Q: What are the target and the starting design?

A: The target is the flagellar protein FlhE from Alcaligenaceae, possibly a single domain of it: MAAHAGDTAWTQEKISAAINHAGRPVMVRYAPIASRPGGDPKPGTAITAVYATREFHGGVLVHSKLCWNGTQRCVPIVAAGVRSKDFNGLDPSRPFYLVHTVQGRGPLAQPLFIKGSVTVWYR

The starting binder is a nanobody: QVQLQESGGGLVQPGGSLRLSCAASGSTSGIQAMGWYRQDPGKGRELVALIPTGGRAFYAGSVKGRFTISRDNAKNTVYLEMSSLKPEDTAVYYCNAQALVSDTDIEEFWGQGTQVTVSS

Structure prediction before any mutation:
């Protein structure tokens, strides 16, 4: 879904820390980078859409959510990603978090890494 | 502090192959992933490939099947084997290292870039 004409966006992609335990949430912070296109939202701008994706290898079940500026305002990611307007009107300069919890409990047989991407459109 | 040194860029014909190398030095014990981004003039850097120290690699869709990233943990070095090169692969390729600074935050380190040019 394309954002409105005149909207700007920032994107960050990176890999989580190693996930070694099922049942423990692992957070990854995504924030605008001022030196990149769209990475310096000016005061008074507002979010118009947020897209996020997650990717990992193997057959484990991972519950993920996309959160704005902490973990109090979140939307679930049910498959490979989410497109959301639930953050619209909020400050696009604040960080987003992807929060991942591997289904189950106890140590994993090998570390799991999750690649995430967050794109924030704003005006 | 991490320093990254790329090598292996150059001019190659379409359909050709090239191998990039990137060696990390300095405070390397915190590095959890290394890889490559590329950049056209006037655009942001886009991911090409990332490989975690303990897991399988991730690739951009546009290079999957043509590029292979690998690592030598003993040398703190990653390699990008590029095959079936296209003019669209022409870019400056930047080595990237991602090091943990907290449970939720990653510090990124970048090389100076190496030019890859694919043309007749």
């Amino acid at each position: 879904m394309a954002a409105h004409a005149g909207d700007t966006a920032w994107t960050q992609e990176k890999i989580s820390a190693a996930i070694n335990h099922a049942g423990r949430p692992v957070m990854v912070r995504y924030a605008p980078i001022a030196s990149r296109p769209g990475g310096d939202p000016k005061p008074g701008t507002a979010i118009t859409a947020v897209y996020a994706t997650r990717e990992f290898h193997g057959g484990v079940l991972v519950h993920s959510k996309l959160c704005w500026n902490g973990t109090q305002r979140c939307v679930p990611i049910v498959a490979a990603g989410v497109r959301s307007k639930d953050f619209n009107g909020l400050d696009p300069s604040r960080p987003f978090y992807l929060v991942h919890t591997v289904q189950g409990r106890g140590p994993l047989a090998q570390p799991l890494f999750i690649k995430g991407s967050v794109t924030v459109w704003y005006r | 502090q991490v320093q990254l040194q790329e090598s292996g860029g150059g001019l190659v014909q379409p359909g050709g192959s090239l191998r990039l190398s990137c060696a990390a030095s300095g405070s390397t014990s915190g590095i959890q992933a290394m890889g490559w981004y590329r950049q056209d003039p006037g655009k942001g850097r886009e991911l090409v490939a990332l490989i975690p120290t303990g897991g399988r690699a991730f690739y951009a869709g546009s290079v999957k099947g043509r590029f292979t990233i690998s690592r030598d943990n003993a040398k703190n070095t990653v390699y990008l084997e590029m095959s079936s090169l296209k003019p669209e692969d022409t870019a400056v390729y930047y080595c990237n290292a991602q090091a943990l600074v907290s449970d939720t935050d990653i510090e990124e380190f970048w090389g100076q870039g190496t030019q890859v040019t694919v043309s007749s």

Numbering runs sequentially along each chain, with no antibody scheme. All structures and binding effects here are computed, and none is a laboratory measurement.

Q: How does the nanobody sit?

A: Its CDR2 lies against the target's Ile15, Phe113 and residues Glu55 to His57. CDR3 reaches the target's Lys14, Met27, Arg29 and Arg36, while CDR1 and the framework also touch. Each variant is compared with the reference, the best design up to that point.

Q: What does A33Y do in CDR1?

A: Ala33 only grazes the target's Ile15. With tyrosine, predicted affinity falls sharply, and no reliable pose emerges. The ring probably needs more room than the site offers.

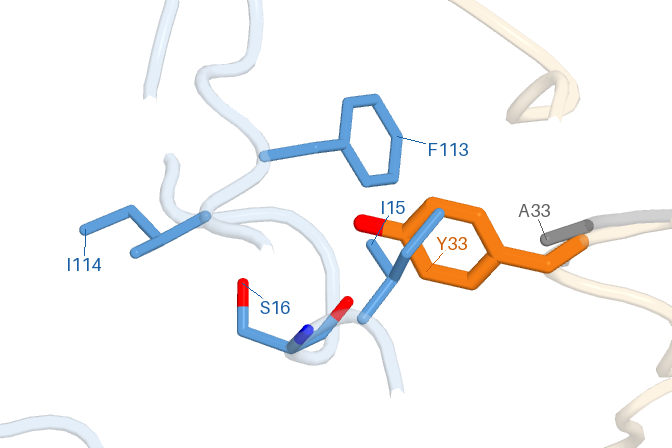
A33Y overlaid on the reference pose near Ile15 and Phe113, with the old side chain gray, the new one orange and target residues blue. Throughout, dashed lines are the polar contacts of just the one model drawn; the discussion ignores those that don't recur across predictions.

Q: And F58I together with I106L?

A: Phe58 in CDR2 rests against the target's Ile15, Glu55, Phe56, His57 and Lys115, while Ile106 in CDR3 brushes Lys14 and Ile15. The pair is predicted to bind far worse, with no dependable placement. Losing the broad aromatic ring is a plausible cause, but the mutations are not separated.

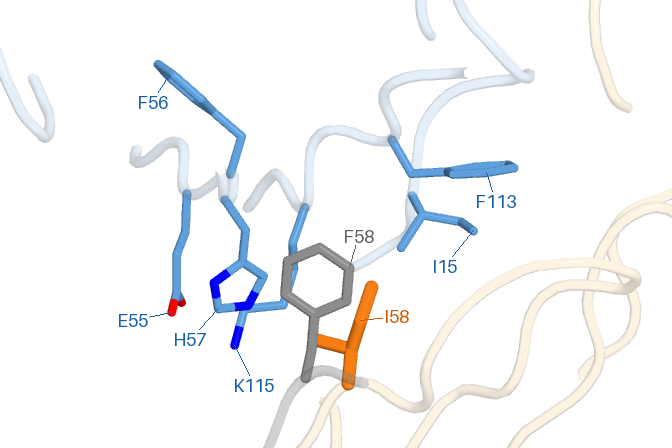
F58I beside the target's Ile15, Phe56, His57 and Lys115.

Q: What about L100R in CDR3?

A: Leu100 lies against the target's Ala17. Predicted affinity is about unchanged. Arginine keeps that contact, perhaps through the hydrocarbon part of its side chain, and the starting design remains the reference.

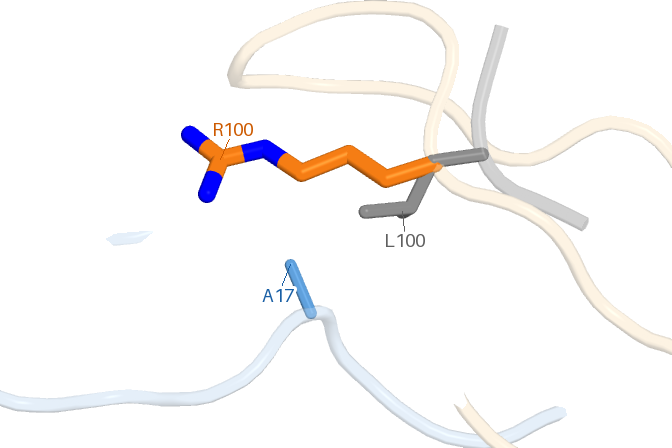
L100R beside the target's Ala17.

Q: How does P52L fare in CDR2?

A: Pro52 nestles against the target's Ile15 and Phe113. The variant is far inferior by the score, and its pose is uncertain. Leucine is also nonpolar, so proline's compact shape or backbone constraint may be what matters.

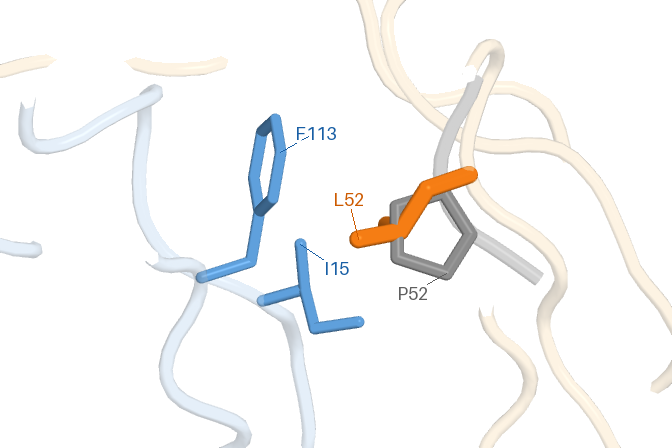
P52L with the target's Ile15 and Phe113.

Q: And P52F?

A: It replaces the same proline against Ile15 and Phe113. Predicted affinity is much lower, without a trustworthy pose. A large aromatic ring seems a poor substitute for the small, rigid one.

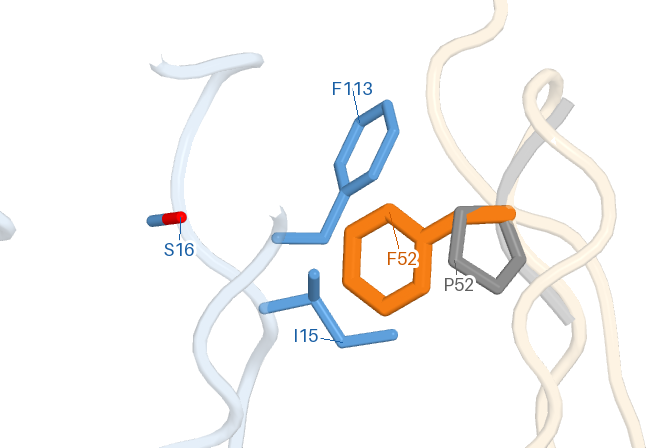
P52F overlaid on the reference pose near the target's Ile15 and Phe113.

Q: What happens with G54V in CDR2?

A: Gly54 makes slight contact with the target's Phe113. Predicted affinity holds about level, so the mutation is not kept. Valine packs against the target's Pro111 and Phe113, and the binder's Ala33 and Ile106 gain packing. However, its Asp105 loses salt bridges to Lys14 and Arg29, which may cancel the gains.

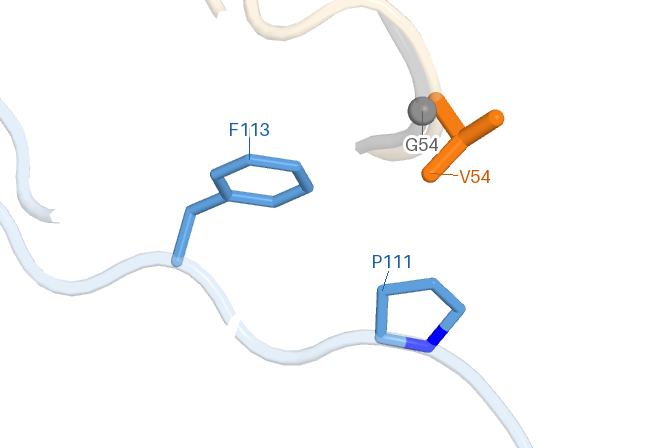
G54V beside the target's Pro111 and Phe113.

Q: What does L50E do in CDR2?

A: Leu50 sits against the target's Ile15. Predicted affinity drops steeply, and the binder has no convincing placement. Burying a carboxylate against a hydrocarbon side chain is likely to be costly.

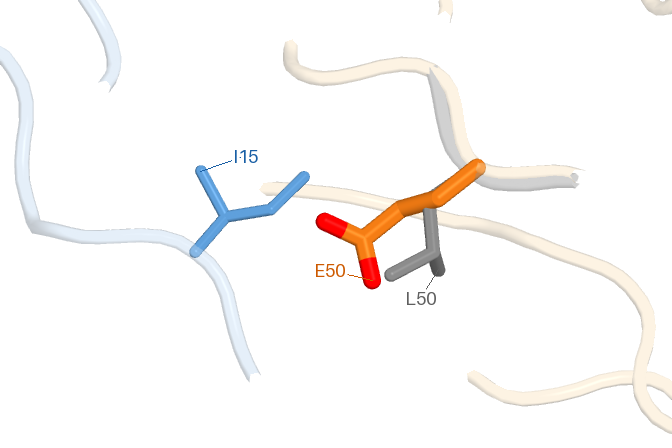
L50E overlaid on the reference pose by the target's Ile15.

Q: And E108L in CDR3?

A: Glu108 forms a salt bridge with the target's Arg36. The variant is predicted to bind much worse, with no reliable pose. Leucine cannot pair with arginine's charge, which suggests that this bridge helps hold the loop in place.

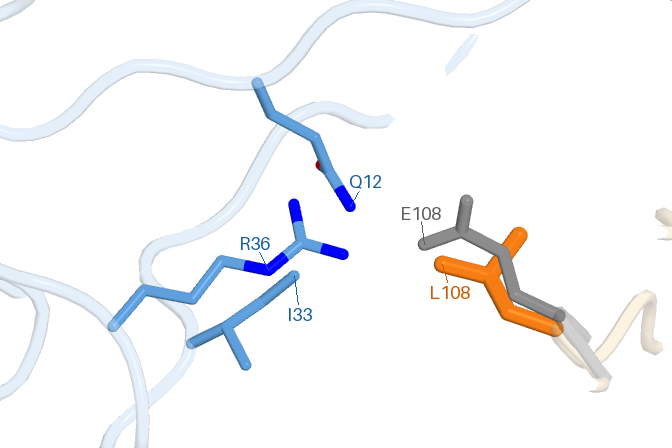
E108L overlaid on the reference pose near the target's Gln12, Ile33 and Arg36.

Q: What about G54K?

A: This replaces the glycine that skims the target's Phe113. Predicted affinity rises, and the variant becomes the reference. Lysine packs against the target's Pro111, and the binder's Ala33 settles onto Ile15. Meanwhile, its Thr104 loses a backbone hydrogen bond to Arg29, and Asp105 loses its bridge to Lys14. Valine also adds packing without a predicted gain, so the contacts do not fully explain this.

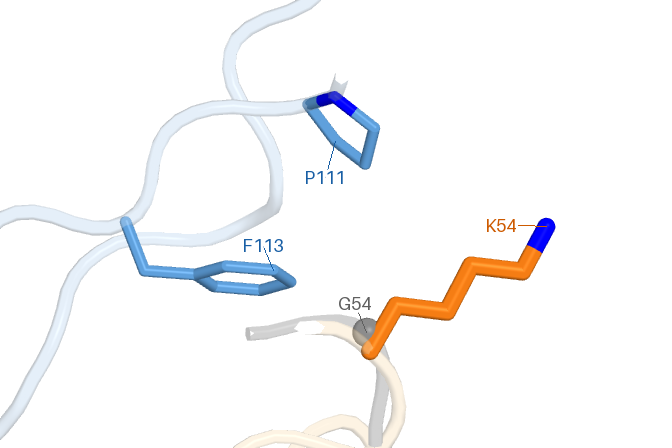
G54K beside the target's Pro111 and Phe113.

Q: With Lys54 in place, how does F58K fare?

A: Phe58 now touches the target's Phe113 as well as Ile15, Glu55, Phe56, His57 and Lys115. The variant is far inferior by the score and cannot be placed with confidence. A flexible, charged chain probably cannot cover this surface as a flat ring does.

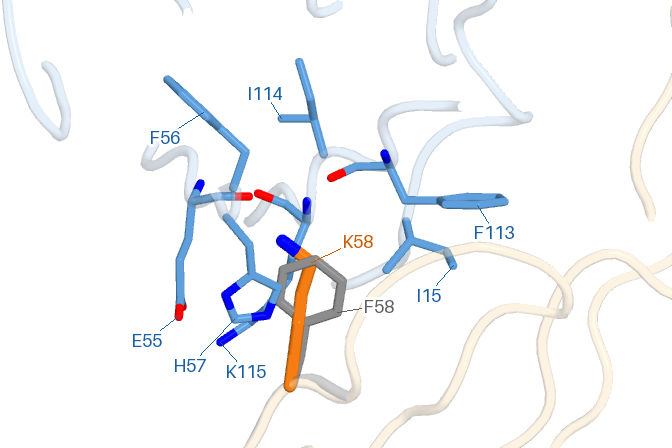
F58K overlaid on the reference pose among the target's Ile15, Glu55, Phe56 and Lys115.

Q: And the opposite charge, F58E?

A: The same ring and its contacts are replaced. Predicted affinity is much lower, and the pose is unresolved. Since neither charge suits, despite Glu55 and Lys115 nearby on the target, the site appears to favor aromatic packing.

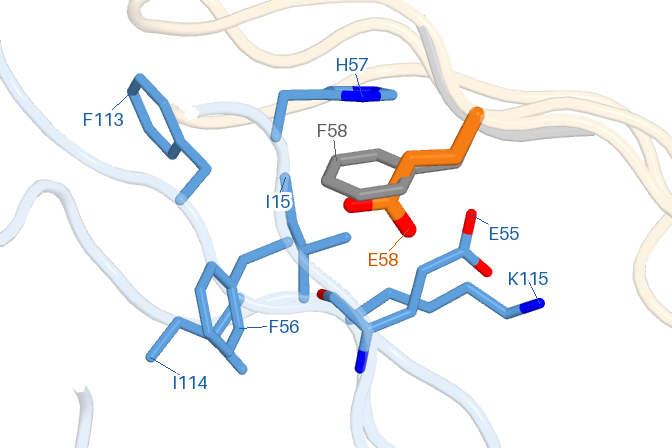
F58E overlaid on the reference pose among the target's Ile15, Glu55, His57 and Lys115.

Q: What does P52L do in this reference?

A: Pro52 still lies against the target's Ile15 and Phe113. Predicted affinity again falls sharply, with no dependable pose. The apparent preference for proline persists with Lys54 nearby.

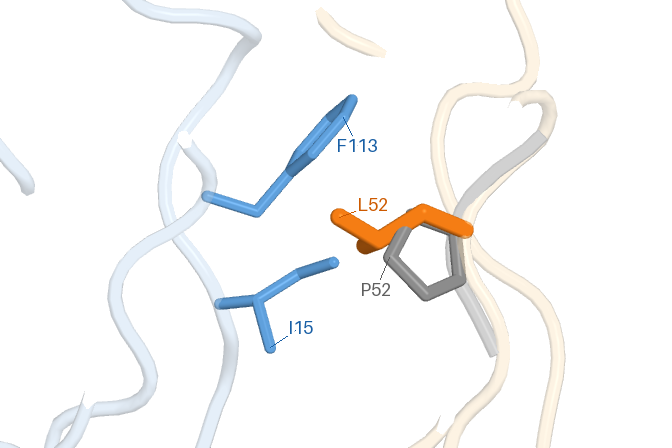
P52L in the Lys54 design, beside the target's Ile15 and Phe113.

Q: What about R56Y in CDR2?

A: Arg56 leans on the target's His57. The variant is predicted to bind worse. Tyrosine touches the same histidine, so the contacts leave the decline unexplained.

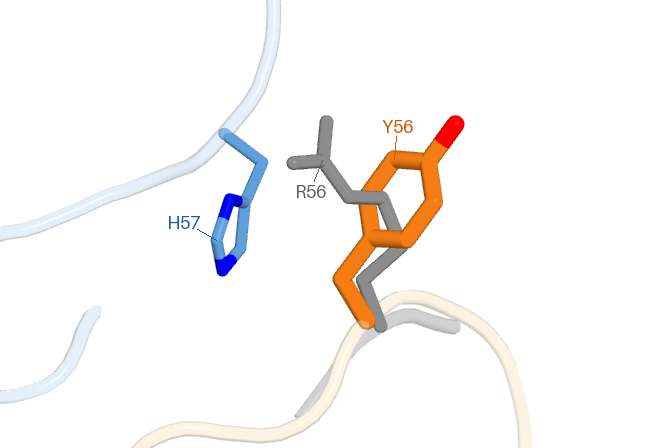
R56Y beside the target's His57.

Q: And I106T?

A: In this reference, Ile106 packs against the target's Ser16. The variant is superior by the score and is carried forward. Threonine only brushes the target's Lys14, but the binder's Gln32 gains a hydrogen bond to the Ile15 backbone, Lys54 packs on Phe113, and Thr104 regains its backbone bond to Arg29.

A close approach between like charges, the binder's Arg45 and the target's Arg36, disappears, as do hydrogen bonds from Tyr37 to the target's Glu13 and from Glu108 to its Gln12. The smaller, polar side chain may let the interface settle more comfortably.

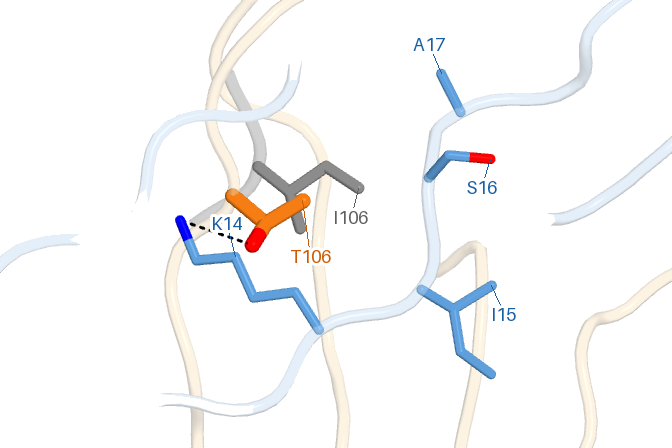
I106T beside the target's Lys14, Ile15, Ser16 and Ala17.

Q: What happens with P52E?

A: Pro52 again starts against the target's Ile15 and Phe113. Predicted affinity falls. The pose shifts, and glutamate keeps only the Phe113 contact. The binder's Gln32 trades its Ile15 bond for contacts with Asn20, Pro111 and Phe113, while Leu47 leaves the target's Lys115 and Lys54 leaves Phe113. Like leucine and phenylalanine, glutamate seems unable to reproduce proline's fit.

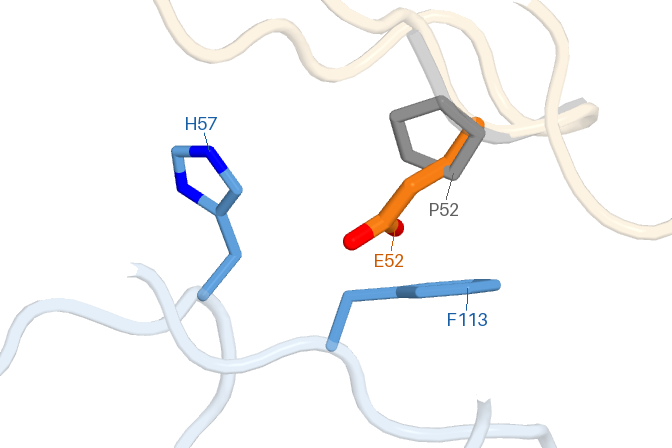
P52E near the target's His57 and Phe113, with the old binder overlaid on the new pose.

Q: How about K54G with D103N?

A: Lys54 rests on the target's Phe113, and Asp103 in CDR3 lightly touches Ala17 and Met27. Predicted affinity is higher, and the pair becomes the reference. Glycine only skims Phe113, and asparagine keeps the same light contacts, so the contacts offer no clear explanation. Neither mutation can take the credit alone, but Lys54 appears dispensable in this combination.

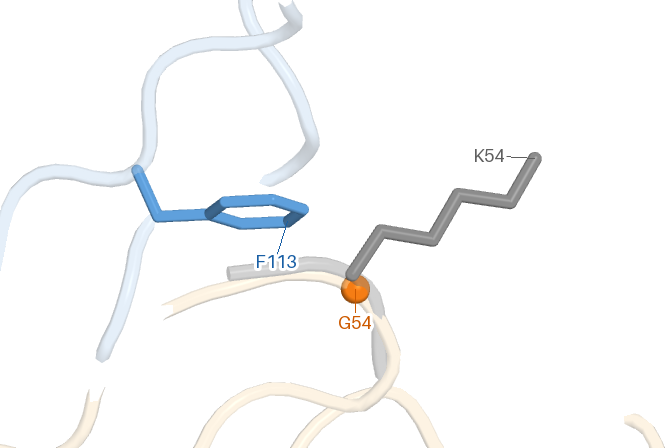
K54G beside the target's Phe113.

Q: And D105Q with T106W?

A: Asp105 forms salt bridges with the target's Lys14 and Arg29 and also packs against Arg29, while Thr106 now hydrogen-bonds to Lys14. The pair is predicted to bind far worse, with no credible pose. Lost charge pairing, tryptophan's bulk or both could be responsible.

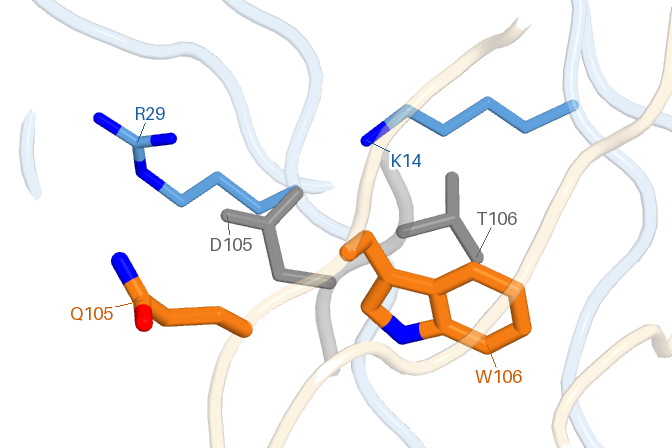
D105Q and T106W overlaid on the reference pose near the target's Lys14 and Arg29.

Q: What about P52S with L100R?

A: Pro52 packs against the target's Ile15 and Phe113, and Leu100 now only grazes Ala17. Predicted affinity is much lower, and the placement is uncertain. L100R alone is neutral in the starting design, so P52S is the likelier cause. If so, small size alone cannot replace proline's ring.

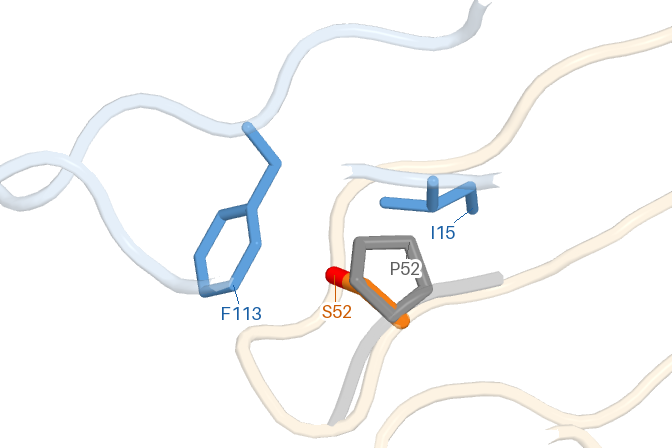
P52S overlaid on the reference pose near the target's Ile15 and Phe113.

Q: Which design is best overall?

A: It is the variant from K54G with D103N: QVQLQESGGGLVQPGGSLRLSCAASGSTSGIQAMGWYRQDPGKGRELVALIPTGGRAFYAGSVKGRFTISRDNAKNTVYLEMSSLKPEDTAVYYCNAQALVSNTDTEEFWGQGTQVTVSS

With position 54 back to glycine, it differs from the start only by D103N and I106T. It is predicted to bind far better than the starting design, and its interface is modelled with confidence.

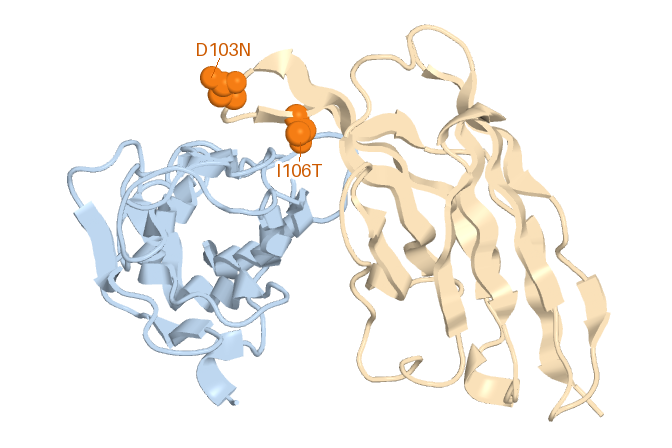
The final complex, with the target pale blue, the binder pale orange and side chains that differ from the start as orange spheres.

Q: What does this target want from a binder?

A: The predictions favor close nonpolar packing around the target's Ile15, supplied by a small Ala33, an aliphatic Leu50, a rigid Pro52 and an aromatic Phe58. They also favor acidic CDR3 residues facing the target's basic ones: Glu108 for Arg36 and, less certainly, Asp105 for Lys14 and Arg29.

At binder position 106, small, polar threonine is preferred to isoleucine, and at 56 arginine is preferred to tyrosine. Asn103 belongs to the best design, though its own effect is not isolated, and positions 54 and 100 appear tolerant. The changes to avoid are bulk at 33, charge at 50 or 58, replacing Pro52, and losing the acid at 108.